# Editing a minibinder against a VapC family toxin

The target is a VapC family toxin from a type II toxin-antitoxin system of Tetrasphaera, and the binder is a helical minibinder of 73 residues. All structures and binding effects described here are predicted by computation, not measured in a laboratory.

Target sequence: MIVDTSALIAILLDESEGAKFSRLIEGDPAPKVSAGTYLETGIVFDARSGGLPGDLDTVLIDHGVSVVAMTAGHAALARAAYGWFGKGTGHPGRLNFGDCLSCALAIDASEPLLFTGEDFRHTDVRDARVEARPG

Starting design: SAAERERAVRPRAEALMRIASRAENGDQSVTAEKLEEVLSGLKELRKNNPKTKKQLSIFIGYVKEVLRAKRAQ

The starting design meets the target with helices 1 and 3. On helix 1, Arg10 lies against target Trp84 and Phe85 and forms a salt bridge with Asp124, while Glu14 touches target Ile107 and Met17 touches target Leu77. Arg18, Ser21 and Glu24 add hydrogen bonds. On helix 3, Gln55, Ile58, Phe59 and Tyr62 cover the target surface from Ala72 to Trp84.

Each mutant is made from the best design so far and compared with it. Below, residues numbered up to 62 are the binder's, and those from 71 upward are the target's.

1. The first mutant combines Arg10 to Met, Glu14 to Leu, Glu24 to Leu and Lys54 to Arg. Arg10 pairs with target Asp124, Glu14 touches Ile107, Glu24 hydrogen-bonds to the backbone of Ala72 and Gly73, and Lys54 has no lasting contact. The set is predicted to be severely damaging. No reliable pose emerges, so lost polar anchors are only a possible explanation.

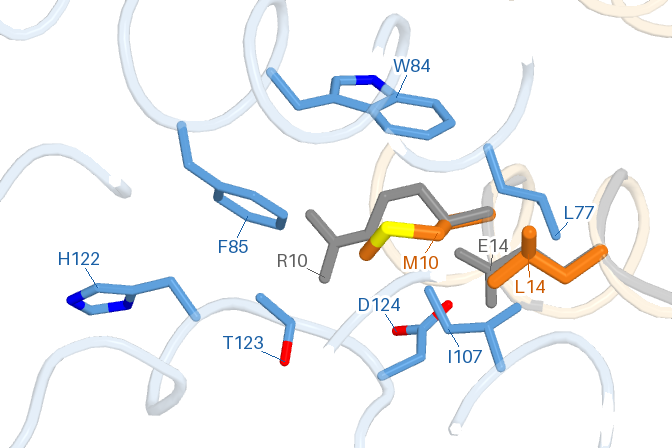
Arg10 to Met and Glu14 to Leu, overlaid on the earlier pose near target Trp84, Ile107 and Asp124, with old side chains gray, new ones orange and target residues blue. Here and below, any dashes link polar atoms that lie close in one sampled model; the description keeps to bonds found in a majority of the models.

2. Thr52 to Asp changes a loop residue that only grazes target Trp84. The edit is predicted to strengthen binding and is carried forward. Asp52 hydrogen-bonds to Trp84, probably because its carboxylate is a good acceptor for the indole NH, and binder Arg10 now also packs against Asp124.

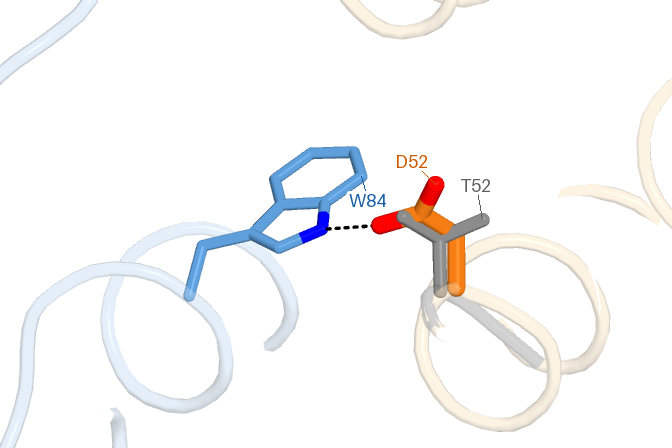
Thr52 to Asp beside target Trp84.

3. Glu14 to Tyr, Ser21 to Arg, Glu24 to Leu and Ile58 to Trp come together. The old residues contact, respectively, target Ile107 and Asp124, Asp108, Ala72 and Gly73, and Ala76 and Arg79. This mutant is predicted to destabilize the complex greatly. Tyr14 gains contacts and Arg21 pairs with Asp108, but Leu24 loses the backbone hydrogen bonds and binder Met17 leaves Leu77. Added bulk may disturb the fit, though no single edit can be blamed.

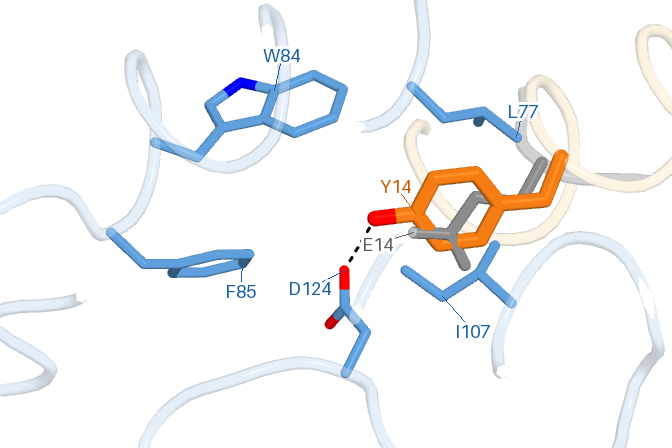
Glu14 to Tyr among target Leu77, Trp84, Ile107 and Asp124.

4. Next are Arg10 to Lys, Arg18 to Val, Gln55 to Ala and Tyr62 to Phe. Arg10 pairs with target Asp124, Arg18 and Gln55 hydrogen-bond to the backbone at Ile107 and Gly83, and Tyr62 covers Ala72, Gly73 and Ala76. Binding is predicted to weaken sharply. Lys10 keeps the salt bridge and Phe62 the packing, but both backbone bonds disappear, which may account for much of the loss.

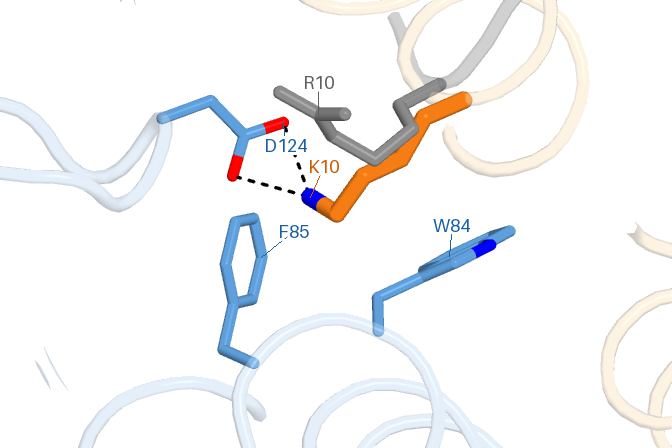
Arg10 to Lys near target Trp84, Phe85 and Asp124.

5. Ser21 to Gln lengthens a side chain that hydrogen-bonds to target Asp108. The edit is predicted to be highly damaging. Gln21 still bonds to Asp108 and also presses against it and Gly73, which suggests that the space is too tight for a longer residue.

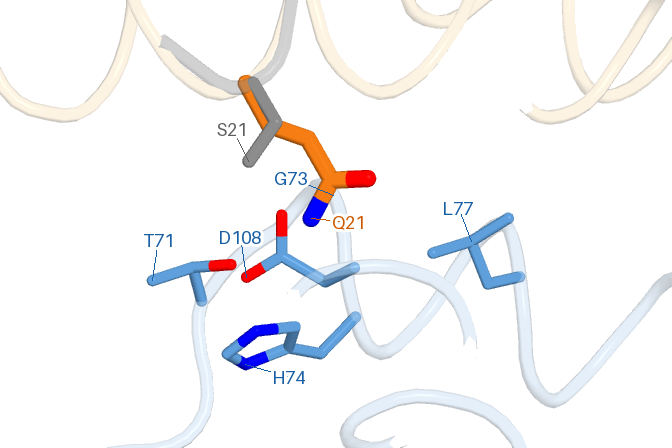
Ser21 to Gln near target Gly73 and Asp108.

6. Asp52 to Gly removes the loop side chain that hydrogen-bonds to target Trp84. This is predicted to weaken binding. Glycine only brushes the ring, so the missing bond is the likely cause, perhaps along with a looser loop.

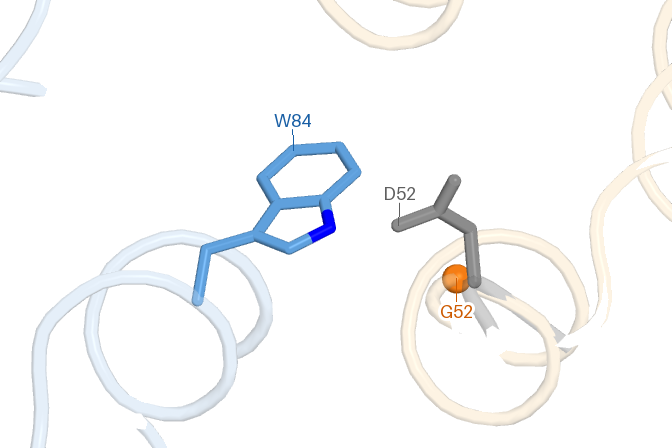
Asp52 to Gly beside target Trp84.

7. Ile58 to Val trims a residue resting on target Ala76 and Arg79. The change is predicted to be tolerated, but without a gain it is not kept. Valine reaches both partners, so the extra methyl group of isoleucine seems dispensable.

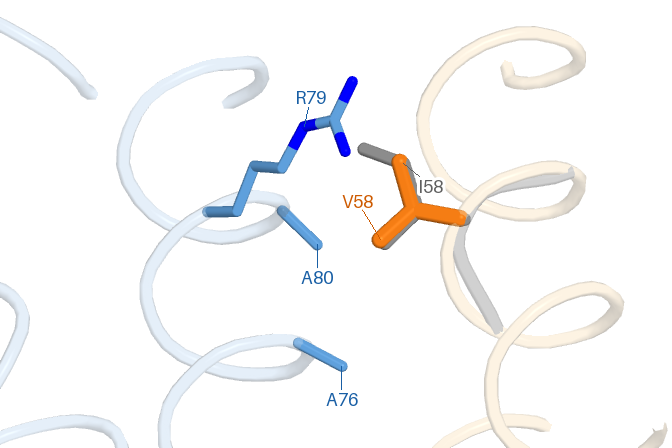
Ile58 to Val facing target Ala76, Arg79 and Ala80.

8. Ile58 to Glu puts a charge at the same contact with target Ala76 and Arg79. It is predicted to destabilize the complex. Glu58 forms a salt bridge with Arg79 but leaves Ala76, and helix 1 loses packing against Asp124. The new ion pair may not repay the cost of stripping water from the carboxylate.

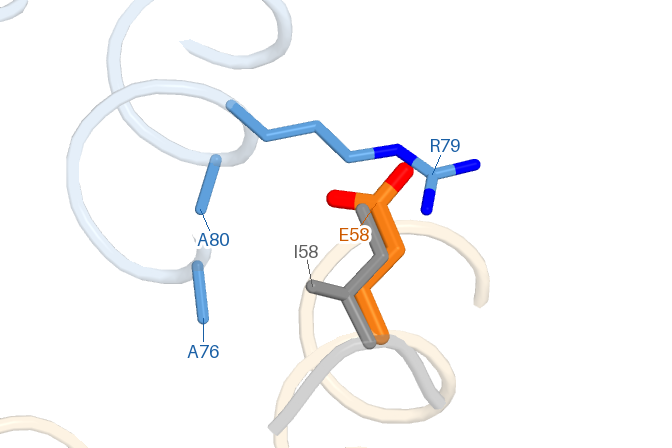
Ile58 to Glu facing target Ala76, Arg79 and Ala80.

9. Tyr62 to Thr replaces the ring that covers target Ala72, Gly73 and Ala76. Much weaker binding is predicted. Threonine reaches only Ala76. Such small target residues leave a shallow surface, which a broad ring probably covers better than a short branched side chain.

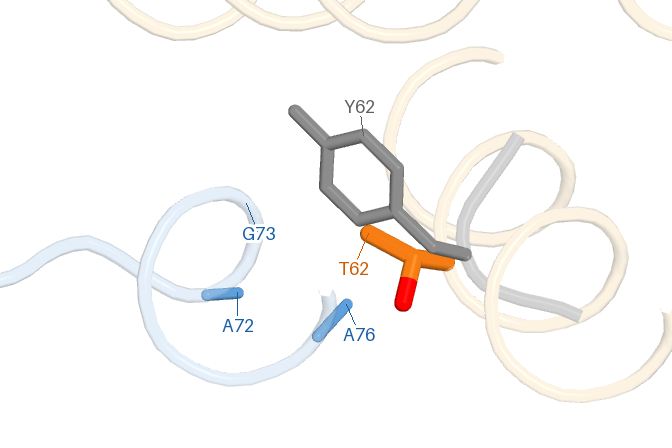
Tyr62 to Thr over target Ala72, Gly73 and Ala76.

10. This mutant carries Glu6 to Ser, Pro11 to Met, Glu14 to Tyr and Ala32 to Val. Only Glu14 has steady contacts, touching target Ile107 and the like-charged Asp124. The combination is predicted to be advantageous, and all four edits join Asp52 in the best design so far. Tyr14 nestles against Leu77, Trp84 and Ile107 and hydrogen-bonds to Asp124, which Met11 also touches. Trading charge repulsion for aromatic packing plausibly helps, as may removing a proline from a helix, but the edits are not tested separately.

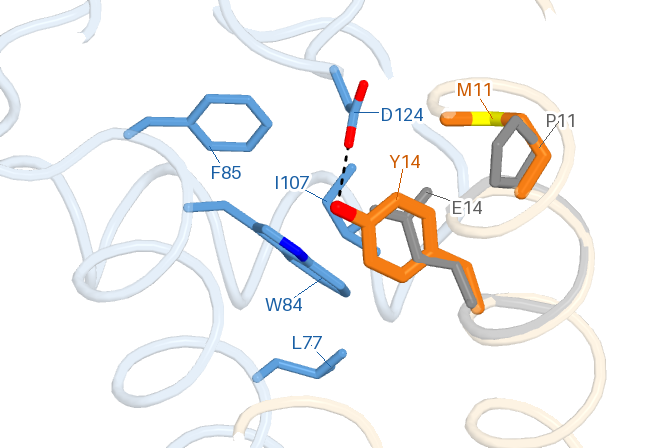
Glu14 to Tyr and Pro11 to Met near target Leu77, Trp84, Ile107 and Asp124.

11. Ile58 to Ala cuts the side chain lying on target Ala76 and Arg79 back to a methyl group. Predicted binding is essentially unchanged, and Ile58 stays. Alanine touches only Arg79, implying that bulk here contributes little.

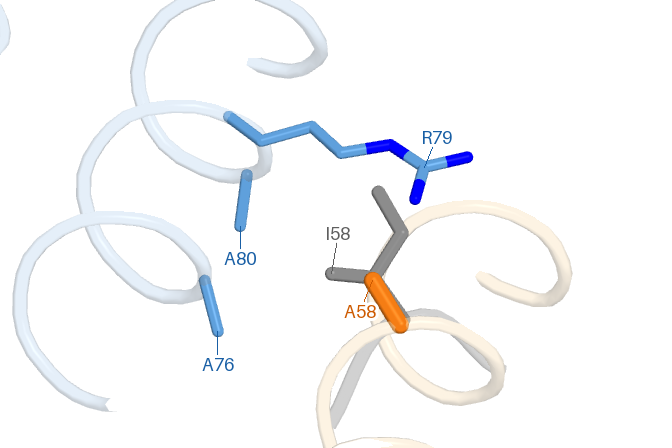
Ile58 to Ala facing target Ala76, Arg79 and Ala80.

12. Arg10 to Phe accompanies Ile58 to Val, Phe59 to Arg and Tyr62 to Phe. Arg10 pairs with target Asp124, Phe59 sits among Ala76, Leu77, Ala80 and Trp84, and the other two flank Ala76. The mutant is predicted to destabilize the complex severely, and its placement is uncertain. Since Val58 is tolerated alone and Phe62 is conservative, suspicion falls on losing the salt bridge and placing a charge in a nonpolar patch.

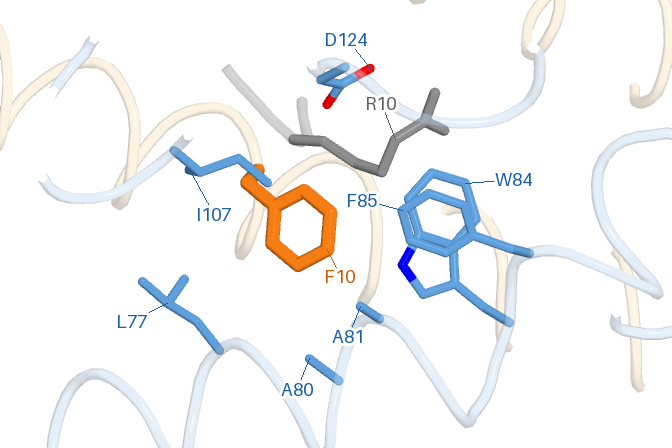
Arg10 to Phe near target Trp84, Phe85 and Asp124.

13. The edits here are Arg7 to Asn, Arg10 to Leu, Glu24 to Gln and Phe59 to Val. Arg7 grazes target Asp124, Arg10 pairs with it, Glu24 bonds to the backbone of Ala72 and Gly73, and Phe59 covers the patch around Leu77. Together they are predicted to be very damaging. With no dependable pose to inspect, reduced charge pairing and nonpolar packing remain guesses at the cause.

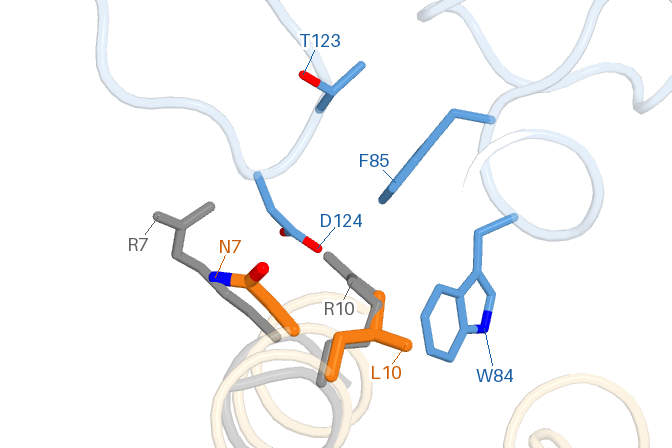
Arg10 to Leu and Arg7 to Asn, overlaid on the earlier pose near target Trp84, Phe85 and Asp124.

14. Ser6 to Glu, Arg7 to Lys, Asp52 to Ser and Tyr62 to Phe are combined. Ser6 has no steady partner, Arg7 skims target Asp124, Asp52 bonds to Trp84, and Tyr62 covers Ala72, Gly73 and Ala76. The set is predicted to be neutral and is not adopted. Ser52 preserves the hydrogen bond and Phe62 the packing, suggesting that neither the charge at 52 nor the hydroxyl at 62 is essential.

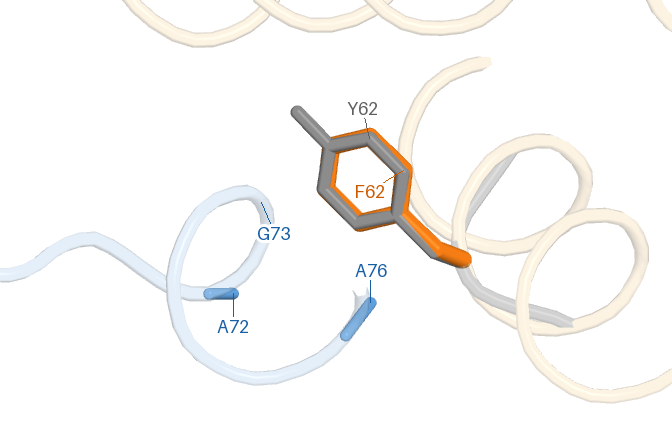
Tyr62 to Phe over target Ala72, Gly73 and Ala76.

15. Tyr14 to Arg comes with Ser21 to Arg, Asp52 to Ala and Ile58 to Val. The first three old residues hydrogen-bond to target Asp124, Asp108 and Trp84, respectively, and Ile58 touches Ala76 and Arg79. Binding is predicted to weaken greatly. Both new arginines form salt bridges, but position 14 leaves Leu77 and Trp84, the loop bond vanishes, and binder Arg18 loses its contacts. These losses apparently outweigh the added ion pairs.

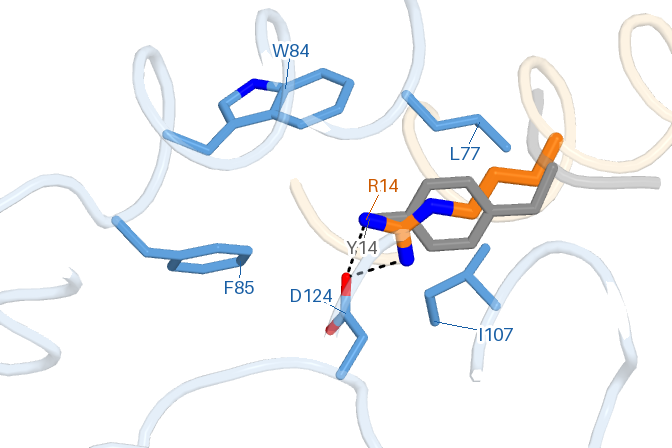
Tyr14 to Arg among target Leu77, Trp84, Ile107 and Asp124.

16. Arg10 to Leu, on its own, replaces the residue spanning target Trp84, Phe85 and Asp124. It is predicted to be strongly damaging. Leucine touches only Trp84, the salt bridge is gone, and binder Tyr14 loses its bond to Asp124. The position seems to need both reach and positive charge.

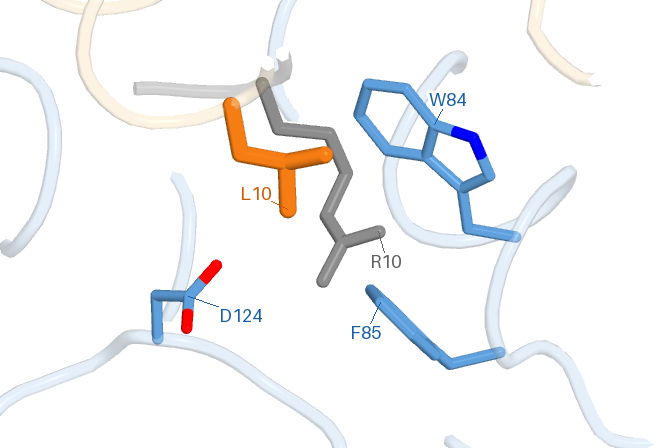
Arg10 to Leu near target Trp84, Phe85 and Asp124.

17. Tyr14 to Trp enlarges the ring that meets target Leu77, Trp84, Ile107 and Asp124. The swap is predicted to make little difference, so Tyr14 remains. Tryptophan keeps the nonpolar contacts and also hydrogen-bonds to Asp124, so either ring appears to serve.

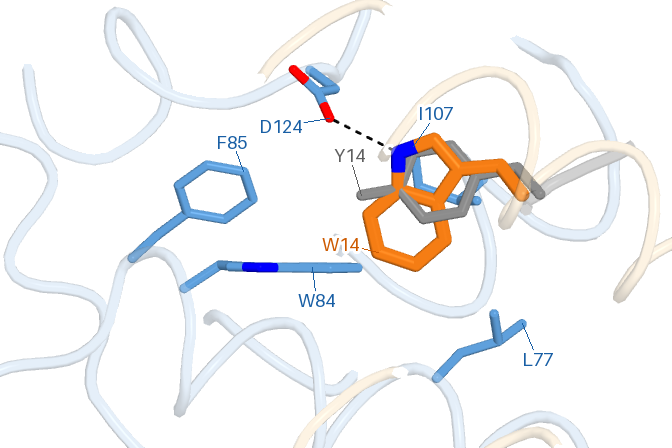
Tyr14 to Trp among target Leu77, Trp84, Ile107 and Asp124.

18. Ile58 to Val, at the contact with target Ala76 and Arg79, is now made in the design containing Tyr14. It is again predicted to be tolerated and is not kept. Both contacts persist, which likely explains the lack of change.

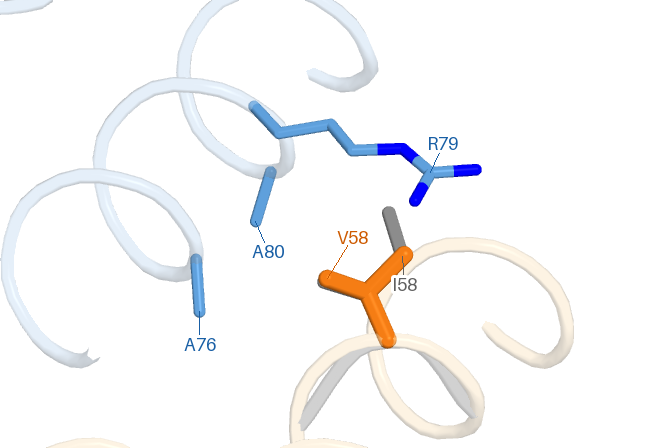
Ile58 to Val beside target Ala76, Arg79 and Ala80.

19. Ser21 to Gly deletes the side chain that hydrogen-bonds to target Asp108. The complex is predicted to be about as stable, and Ser21 is retained. Glycine makes no lasting contact, while binder Arg18 gains a bond to the Asp108 backbone. That may compensate, or smallness may matter more here than the serine's bond.

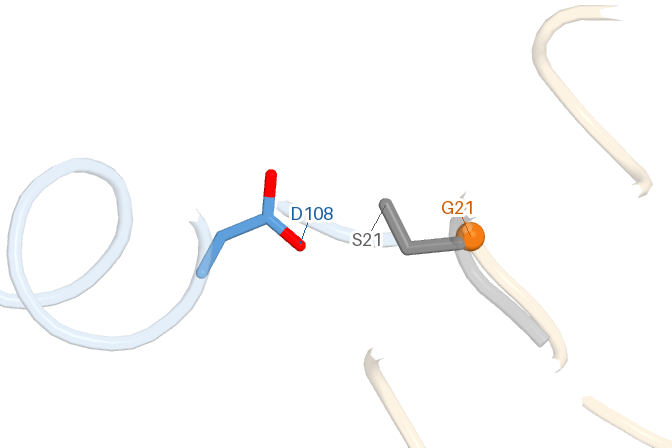
Ser21 to Gly beside target Asp108.

The best design overall is mutant 10, which carries Glu6 to Ser, Pro11 to Met, Glu14 to Tyr, Ala32 to Val and the earlier Thr52 to Asp. It is predicted to bind far better than the starting design, with a confidently modelled interface.

Final design: SAAERSRAVRMRAYALMRIASRAENGDQSVTVEKLEEVLSGLKELRKNNPKDKKQLSIFIGYVKEVLRAKRAQ

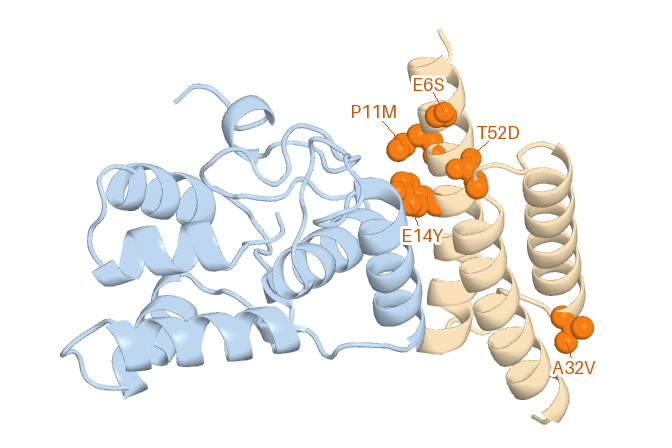
The whole final complex, with the target pale blue, the binder pale orange and side chains that differ from the start as orange spheres.

The predictions favor a binder that engages target Trp84 and Asp124 from several positions. That means arginine at 10, an aromatic hydrogen-bond donor such as Tyr or Trp at 14, and a small acceptor such as Asp or Ser at 52. They also favor a ring at 62 over target Ala72, Gly73 and Ala76, a very small residue at 21, and Ile, Val or Ala at 58. Binder Phe59 and the bonds from Arg18, Glu24 and Gln55 to the target backbone look worth preserving, although these positions are only edited in combination.

The predictions disfavor nonpolar replacements at 10, long side chains at 21, glycine at 52, glutamate at 58 and loss of the ring at 62. They give no support to gaining a salt bridge at the expense of the existing fit.